Mutating an antibody Fv against an ASCH domain-containing protein

The surface that the antibody covers is a patch of beta strands and neighboring loops on an ASCH domain-containing protein from Gammaproteobacteria. It mixes hydrophobic side chains with charged groups and accessible backbone. All structures and binding outcomes here are computed predictions, and none comes from an experiment.

Target sequence: MDKITFFSRLETQIITGKKTATIRDHSESNFSVGQVLNAYTYEGNQKICQIEILSVEPVEFNELNRTHAKAEIYHLFSF

Starting Fv: VH: QVQLQQSGADLVRPGASVKLSCTASGFTFTNYSMHWVKQRPEQGLEWIGRIIIGDGDTKYAPKFQDKATLTADTSSNTAYLQLSSLTSEDTAVYYCGRYSTFDSWGQGTTLTVSS VL: DIVMTQSQKLMSTSVGDRVSITCKASQIIDELLAWYQQKPGQSPKPLIYLASKRHTGVPDRFTGSGSGTDFTLTINNVQSDDLADYFCLQPFDEPTTFGAGTKLELK

The two are predicted to dock like this:
């Protein structure tokens, strides 16, 4: 099962909010719709919960002189 | 091609136990959750529970907490629903489904509990 | 538990018509709502997820709309192959719950 990290200050929102969005650089991640991930805190590597990918939206960064910078918006559901 | 192949129809006596299977192909089994539902004509569809395949974590609807046990065998890409202490109320069609929004459904297993 | 209500149990229609099937959640579930089609003796077929997104292979005459508590599945230009049961599902909170279904039949 793949892993994703969040800052600790987001832990309560992730556990209680049911739905979250996050943006990840394409080189950092390649998650699929329906995939389940283990969420951990970045600071202490503590297990937060399990999440599920609801949708994936590709985004290109509007960067100076960079036309290949790619990211994805992941809409997530917390178990 | 995502496919969920369920075990065949079963006829069992009250008081027995049964173990229904759902074999997955066409996707990485351990990356997904498997969900189970019960369908009866007058009661509609009822969610039994789900198993997060990658670590075996389970959640059950309260009415199925003492009835159902969800397991998975990652070596055979197969999820299982075990039903215990069978009664006539357990006569139904049972479906497995991938992912919380059921983007793929098994073909269903008819269970008949008859005295 | 979140109760999903489909107030129309049976709807009669004609080929070529536009039909709207409703589903109401007992609490706010944002856009976490899916629609399924089921014919007798068959497993449910996914139509819509996240209230408005069509599954692959679903004709564009099927549209989903709504958010919060009130959701609608609209079938434009109804065809004889669309005669089936239609039900909604919420994956917002466990236990996942289903609408009781709306049967679509010919007049």
């Amino acid at each position: 099962m793949d892993k994703i990290t969040f800052f600790s200050r987001l832990e309560t929102q992730i556990i209680t909010g049911k739905k979250t969005a996050t943006i990840r650089d394409h080189s950092e991640s390649n998650f699929s719709v329906g995939q389940v991930l283990n969420a951990y805190t970045y600071e202490g590597n503590q297990k937060i919960c399990q999440i599920e990918i609801l949708s994936v939206e590709p985004v290109e960064f509007n960067e100076l002189n960079r036309t290949h910078a790619k990211a994805e918006i992941y809409h997530l559901f917390s178990f | 091609q995502v496919q969920l192949q369920q075990s065949g129809a079963d006829l069992v006596r009250p008081g027995a136990s049964v173990k229904l299977s759902c074999t997955a192909s066409g996707f990485t089994f351990t990356n997904y959750s498997m969900h189970w539902v019960k369908q009866r004509p007058e009661q509609g569809l009822e969610w039994i529970g789900r198993i997060i395949i990658g670590d075996g974590d389970t959640k059950y609807a309260p009415k199925f907490q003492d009835k159902a046990t969800l397991t998975a065998d990652t070596s055979s890409n197969t999820a299982y629903l075990q039903l215990s202490s069978l009664t006539s109320e357990d006569t139904a069609v049972y479906y497995c489904g991938r992912y919380s929004t059921f983007d793929s459904w098994g073909q269903g297993t008819t269970l008949t509990v008859s005295s | 538990d979140i109760v999903m209500t489909q107030s129309q149990k049976l709807m009669s229609t004609s080929v070529g018509d536009r039909v709207s099937i409703t589903c109401k959640a007992s609490q706010i579930i944002d856009e976490l709502l899916a629609w399924y089609q089921q014919k007798p003796g068959q497993s449910p077929k996914p139509l819509i997820y996240l209230a408005s997104k069509r599954h692959t292979g679903v004709p564009d005459r099927f549209t989903g709309s709504g958010s919060g508590t009130d959701f609608t599945l609209t079938i434009n230009n109804v065809q004889s192959d669309d005669l089936a049961d239609y039900f909604c599902l919420q994956p917002f909170d466990e236990p996942t719950t289903f609408g009781a279904g709306t049967k679509l039949e010919l007049k």

Residues are numbered sequentially along each chain. At the start, heavy-chain S33 and S100 hydrogen-bond to target E52, while heavy-chain Y99 lies across target V33, G34 and E52 and bonds to the backbone of I53 and L54. Heavy-chain I52 rests against target Q50 and F79. Light-chain L32 and L50 meet target L54, and light-chain E31 and D93 form salt bridges with target K19 and K18, respectively.

Step 1. Heavy-chain T101L, in CDR-H3, is predicted to strengthen binding greatly. The threonine has no steady contact with the target, whereas the leucine just reaches target L54, and heavy-chain Y32 gains a hydrogen bond to the backbone of target V33. Leucine is a suitable neighbor for another leucine, but so light a touch hardly explains so large a gain. This variant becomes the best design so far.

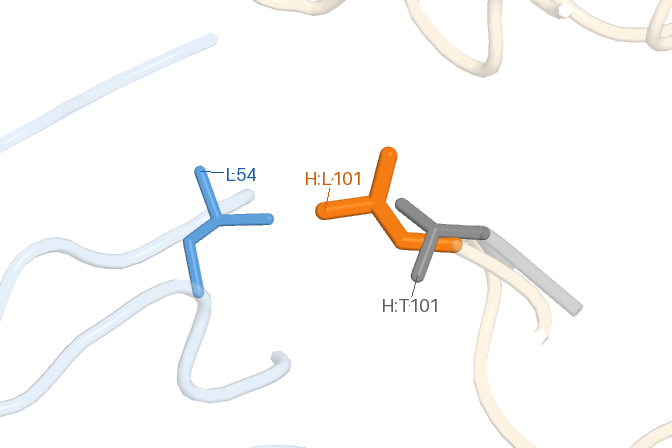
Heavy-chain T101L beside target L54, with the old side chain in gray, the new one in orange and target residues in blue. Here and below, any dashes link polar atoms that lie close in one sampled model; the text counts only contacts that most of the models share.

Step 2. Heavy-chain D55L and Y99L, with light-chain E31D and P91T, presumably make the binder far inferior to the best design so far. The variant cannot be placed reliably on the target, so its contacts are unknown. Leucine cannot make the hydrogen bond from heavy-chain D55 to target Q50, and shortening light-chain E31 may strain its salt bridge. No single mutation can be blamed, and all are dropped.

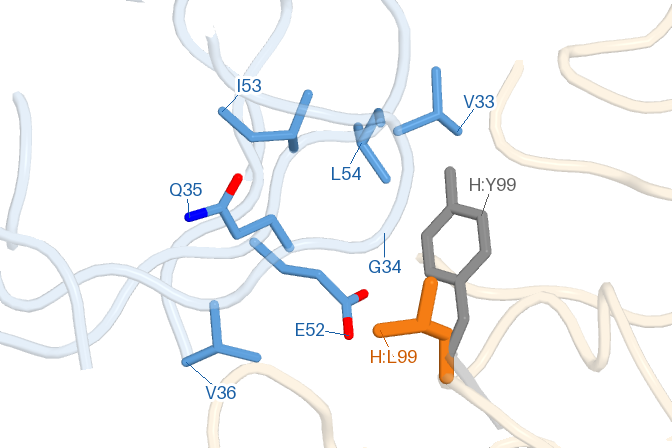
Heavy-chain Y99L, laid onto the earlier design's pose, with target V33, G34, E52, I53 and L54.

Step 3. Heavy-chain I52D with light-chain E94W is a large predicted setback, again without a dependable binding pose. Aspartate puts a charge where the CDR-H2 isoleucine lies against target Q50 and F79, and tryptophan adds bulk where the CDR-L3 glutamate only grazes F79. Either could be responsible, and neither is kept.

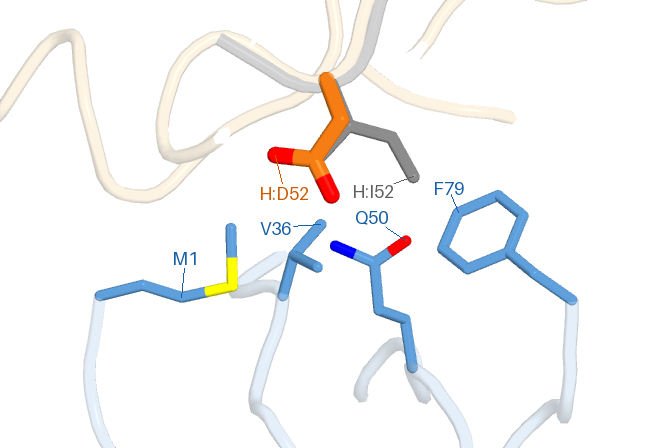
Heavy-chain I52D, laid onto the earlier design's pose, with target M1, V36, Q50 and F79.

Step 4. Light-chain P91I, in CDR-L3, leaves the modelled strength of the interaction about the same. The proline brushes target F77, and the isoleucine brushes both F77 and L54. Meanwhile light-chain L32 loses its packing against target L54, so one hydrophobic contact may simply replace another. The proline stays.

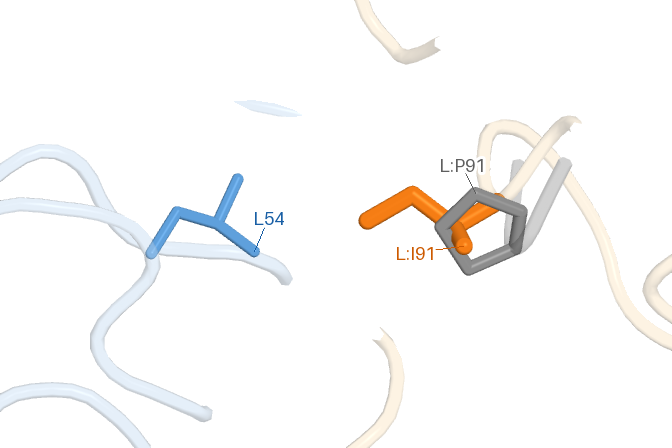
Light-chain P91I beside target L54.

Step 5. For heavy-chain S33E, R98Y and S100G with light-chain L50V, the computed effect on binding is strongly unfavorable. No trustworthy pose emerges. Both serines hydrogen-bond to target E52; glycine has no hydroxyl to offer, and glutamate brings a like charge next to it. That is a plausible cause, though the other mutations may contribute. The set is discarded.

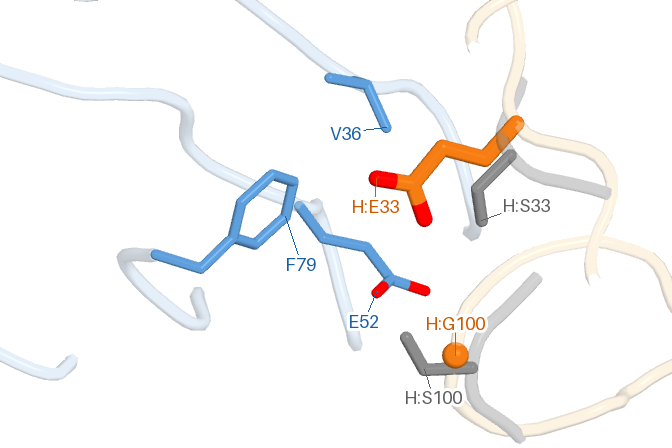
Heavy-chain S33E and S100G with target V36, E52 and F79.

Step 6. Heavy-chain Y99N and S100A together are predicted to weaken binding severely, and the model finds no convincing arrangement of the complex. The pair removes both the broad aromatic contact of CDR-H3 and a hydroxyl that bonds to target E52. It is not carried forward.

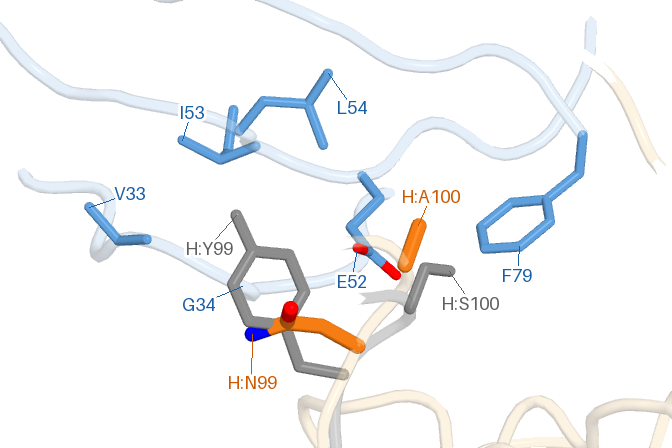
Heavy-chain Y99N and S100A with target V33, G34, E52, I53 and L54.

Step 7. Heavy-chain Y99N alone presumably makes the binder inferior to the best design so far. Of the tyrosine's contacts, asparagine keeps only target G34. Heavy-chain R50 gains target F79, but heavy-chain Y32 loses its backbone bond and light-chain L32 leaves target F77. The tyrosine stays. Since the loss is milder than in step 6, S100A probably adds harm there, consistent with a useful hydroxyl at heavy-chain position 100.

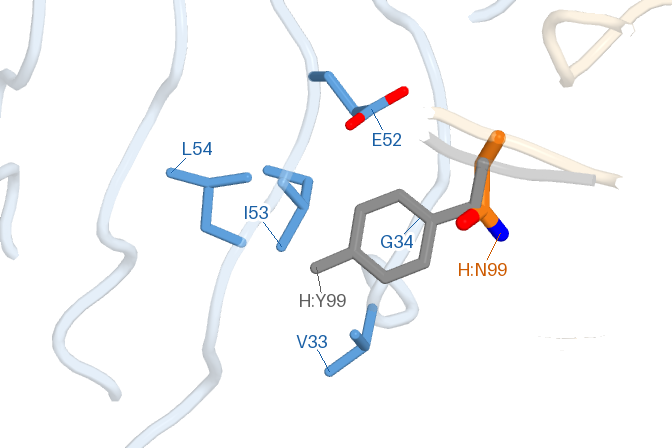
Heavy-chain Y99N with target V33, G34, E52, I53 and L54.

Step 8. Heavy-chain Y99G and L101T, with light-chain L50N and D93N, amount to neither a gain nor a loss in predicted binding. The glycine scarcely reaches target E52, but the restored threonine now sits against target V33 and L54. Light-chain N50 meets target S55 in place of L54, and the salt bridges to target K18 and K19 disappear. Heavy-chain R50 and light-chain E94 gain packing against target F79 and F77, respectively, which may compensate. The set is not kept, but it suggests that the tyrosine and these salt bridges are replaceable.

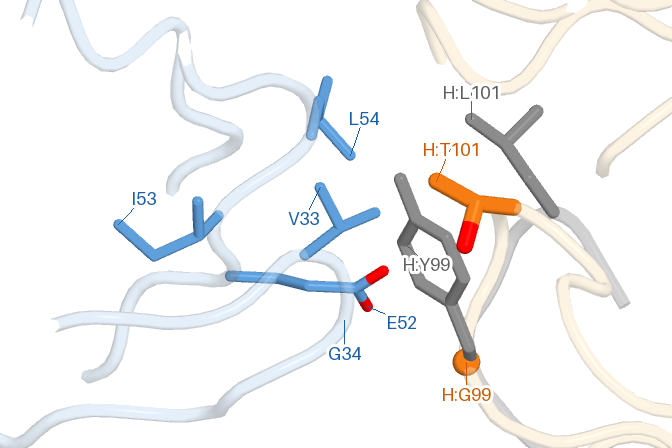
Heavy-chain Y99G and L101T with target V33, G34, E52, I53 and L54.

Step 9. Light-chain L50D, in CDR-L2, is expected to leave the strength of the interaction essentially alone. It trades packing against target L54 for a hydrogen bond to target S55. Heavy-chain L101 settles against L54, while light-chain E31 loses its salt bridge. The position appears to accept either polar or hydrophobic contact, and the leucine is retained.

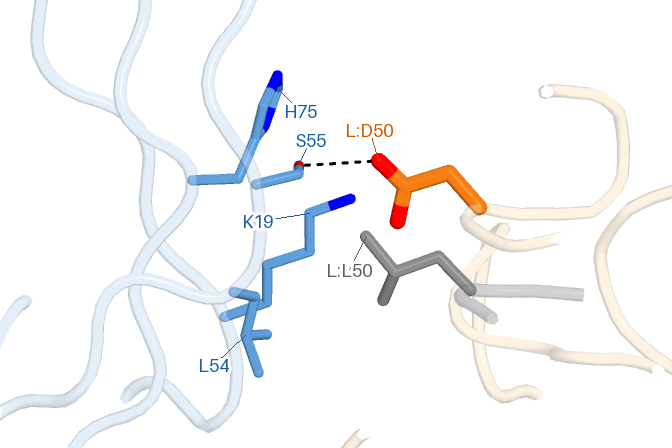
Light-chain L50D with target K19, L54, S55 and H75.

Step 10. The modelled effect of heavy-chain I52A and R98P with light-chain L32F and L50F is highly unfavorable, and no reliable pose results. Alanine shrinks the side chain facing target Q50 and F79, proline may distort the base of CDR-H3, and the phenylalanines replace leucines that both touch target L54. These effects cannot be separated, and all the mutations are dropped.

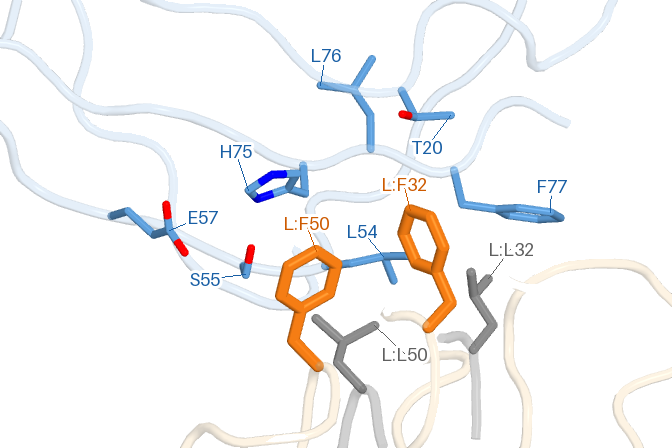
Light-chain L32F and L50F with target L54, S55, E57, H75 and F77.

Step 11. Heavy-chain S33T and S100T, with light-chain L50F and P91I, are predicted to strengthen binding. Threonine keeps a hydroxyl while adding a methyl group: both hydrogen-bond to target E52, and heavy-chain T33 also meets target F79. Light-chain F50 spreads across target K19, L54, S55 and H75, and light-chain I91 presses against L54, which light-chain L32 gives up. Broader packing around preserved hydrogen bonds is a likely explanation, though no mutation earns the credit alone, and P91I by itself was neutral. All four are carried forward.

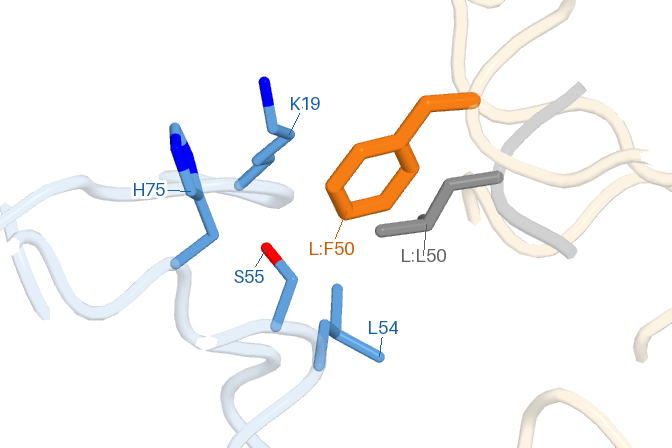
Light-chain L50F with target K19, L54, S55 and H75.

Step 12. Heavy-chain Y99T presumably leaves binding on par with the best design so far. Threonine touches only target G34, giving up V33, E52 and the packing and backbone bond at L54. The contacts do not explain why this is tolerated when asparagine was not, although the surrounding design has changed since step 7. The tyrosine stays.

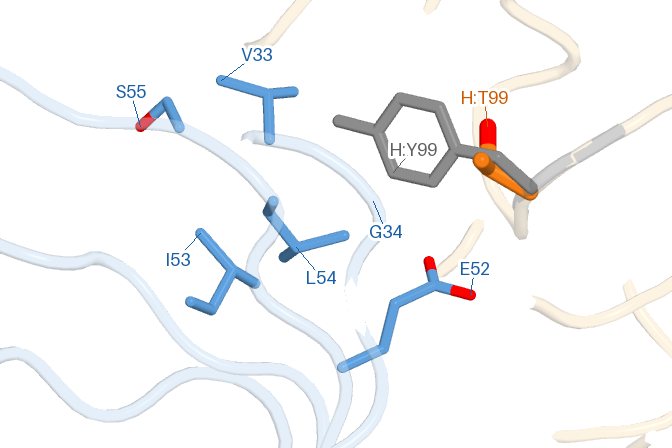
Heavy-chain Y99T with target V33, G34, E52, I53 and L54.

Step 13. Heavy-chain I52Y is a large step backward in predicted binding. Tyrosine keeps target Q50 and reaches V36 but loses F79, and light-chain E94 parts from target F77. The ring probably fits this spot less well than the compact, branched isoleucine, which is retained. With only one mutation involved, this is more direct evidence for the position's importance than steps 3 and 10 provide.

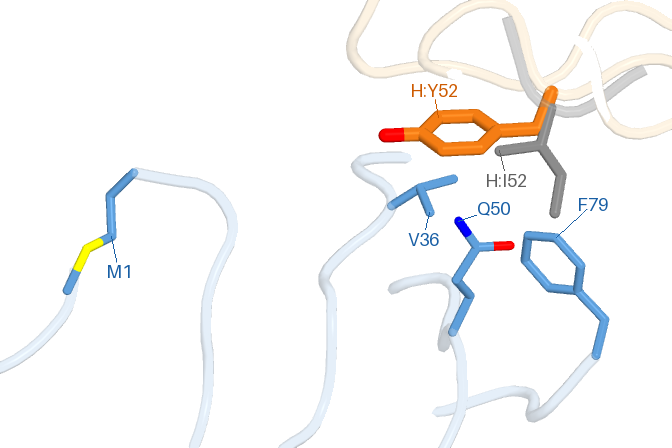
Heavy-chain I52Y with target M1, V36, Q50 and F79.

Step 14. Heavy-chain Y99S with D103I strengthens the modelled interaction. Serine exchanges the tyrosine's broad contact for a hydrogen bond to the backbone of target G34. Isoleucine replaces an aspartate with no steady partner and nestles against target V33, while heavy-chain T100 gains target F77. The smaller serine may make room for the isoleucine to cover V33, but neither is tested alone. Both are carried forward.

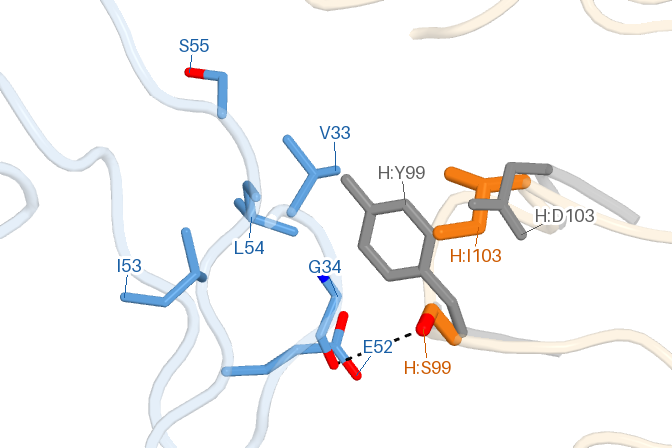
Heavy-chain Y99S and D103I with target V33, G34, E52, I53 and L54.

Step 15. For heavy-chain G54L with S99Y, the predicted effect on binding is strongly unfavorable. The CDR-H2 leucine lies against target M1, which glycine only skims. The tyrosine recovers its earlier contacts, but heavy-chain I103 loses target V33 and heavy-chain T100 loses target F77. The ring may compete with the isoleucine, or the loop may need glycine's flexibility. Neither mutation is kept.

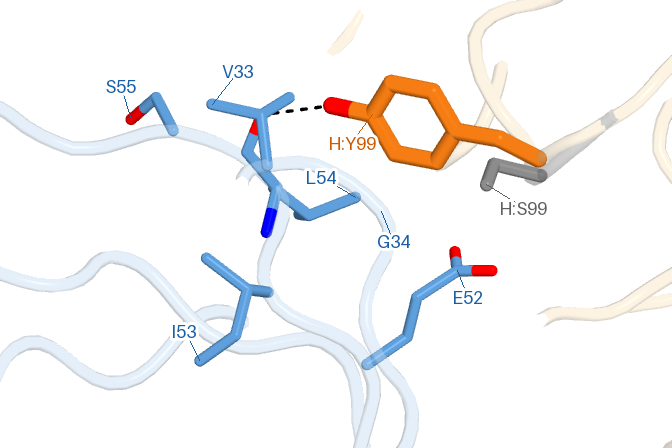
Heavy-chain S99Y with target V33, G34, E52, I53 and L54.

The best design overall comes from step 14 and is predicted to bind far better than the start, with a confidently modelled interface. It carries heavy-chain S33T, Y99S, S100T, T101L and D103I, and light-chain L50F and P91I.

Final Fv: VH: QVQLQQSGADLVRPGASVKLSCTASGFTFTNYTMHWVKQRPEQGLEWIGRIIIGDGDTKYAPKFQDKATLTADTSSNTAYLQLSSLTSEDTAVYYCGRSTLFISWGQGTTLTVSS VL: DIVMTQSQKLMSTSVGDRVSITCKASQIIDELLAWYQQKPGQSPKPLIYFASKRHTGVPDRFTGSGSGTDFTLTINNVQSDDLADYFCLQIFDEPTTFGAGTKLELK

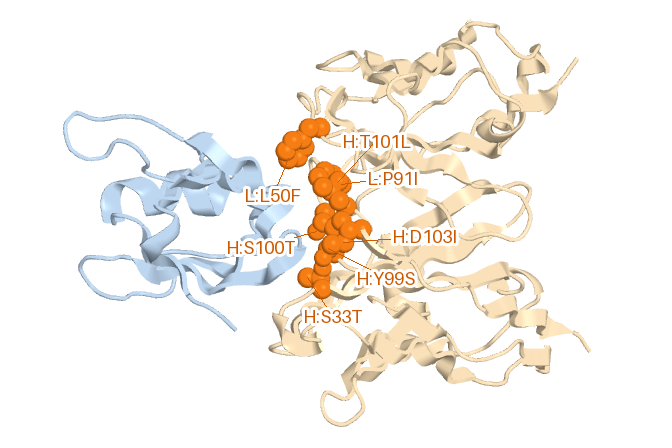
The whole final complex, with the target in pale blue, the binder in pale orange and side chains that differ from the start as orange spheres.

The predictions favor small hydroxyl-bearing side chains at heavy-chain positions 33 and 100, bonded to target E52, with hydrophobic packing around them. Heavy-chain L101 and light-chain F50 and I91 gather on target L54, heavy-chain I103 covers target V33, and heavy-chain I52 fits against target Q50 and F79. Heavy-chain position 99 need not be aromatic, and serine serves well alongside I103. Polar support comes from heavy-chain N31 to the backbone of target V36, heavy-chain D55 to target Q50, and light-chain K53 to target E57, while the original salt bridges to target K18 and K19 appear dispensable.

The predictions argue against tyrosine at heavy-chain position 52 and asparagine at 99. Less certainly, because the mutations come in groups, they also disfavor shrinking or charging heavy-chain I52, removing the hydroxyls that face target E52 or placing an acid beside it, and adding bulk at heavy-chain positions 54 and 99 together.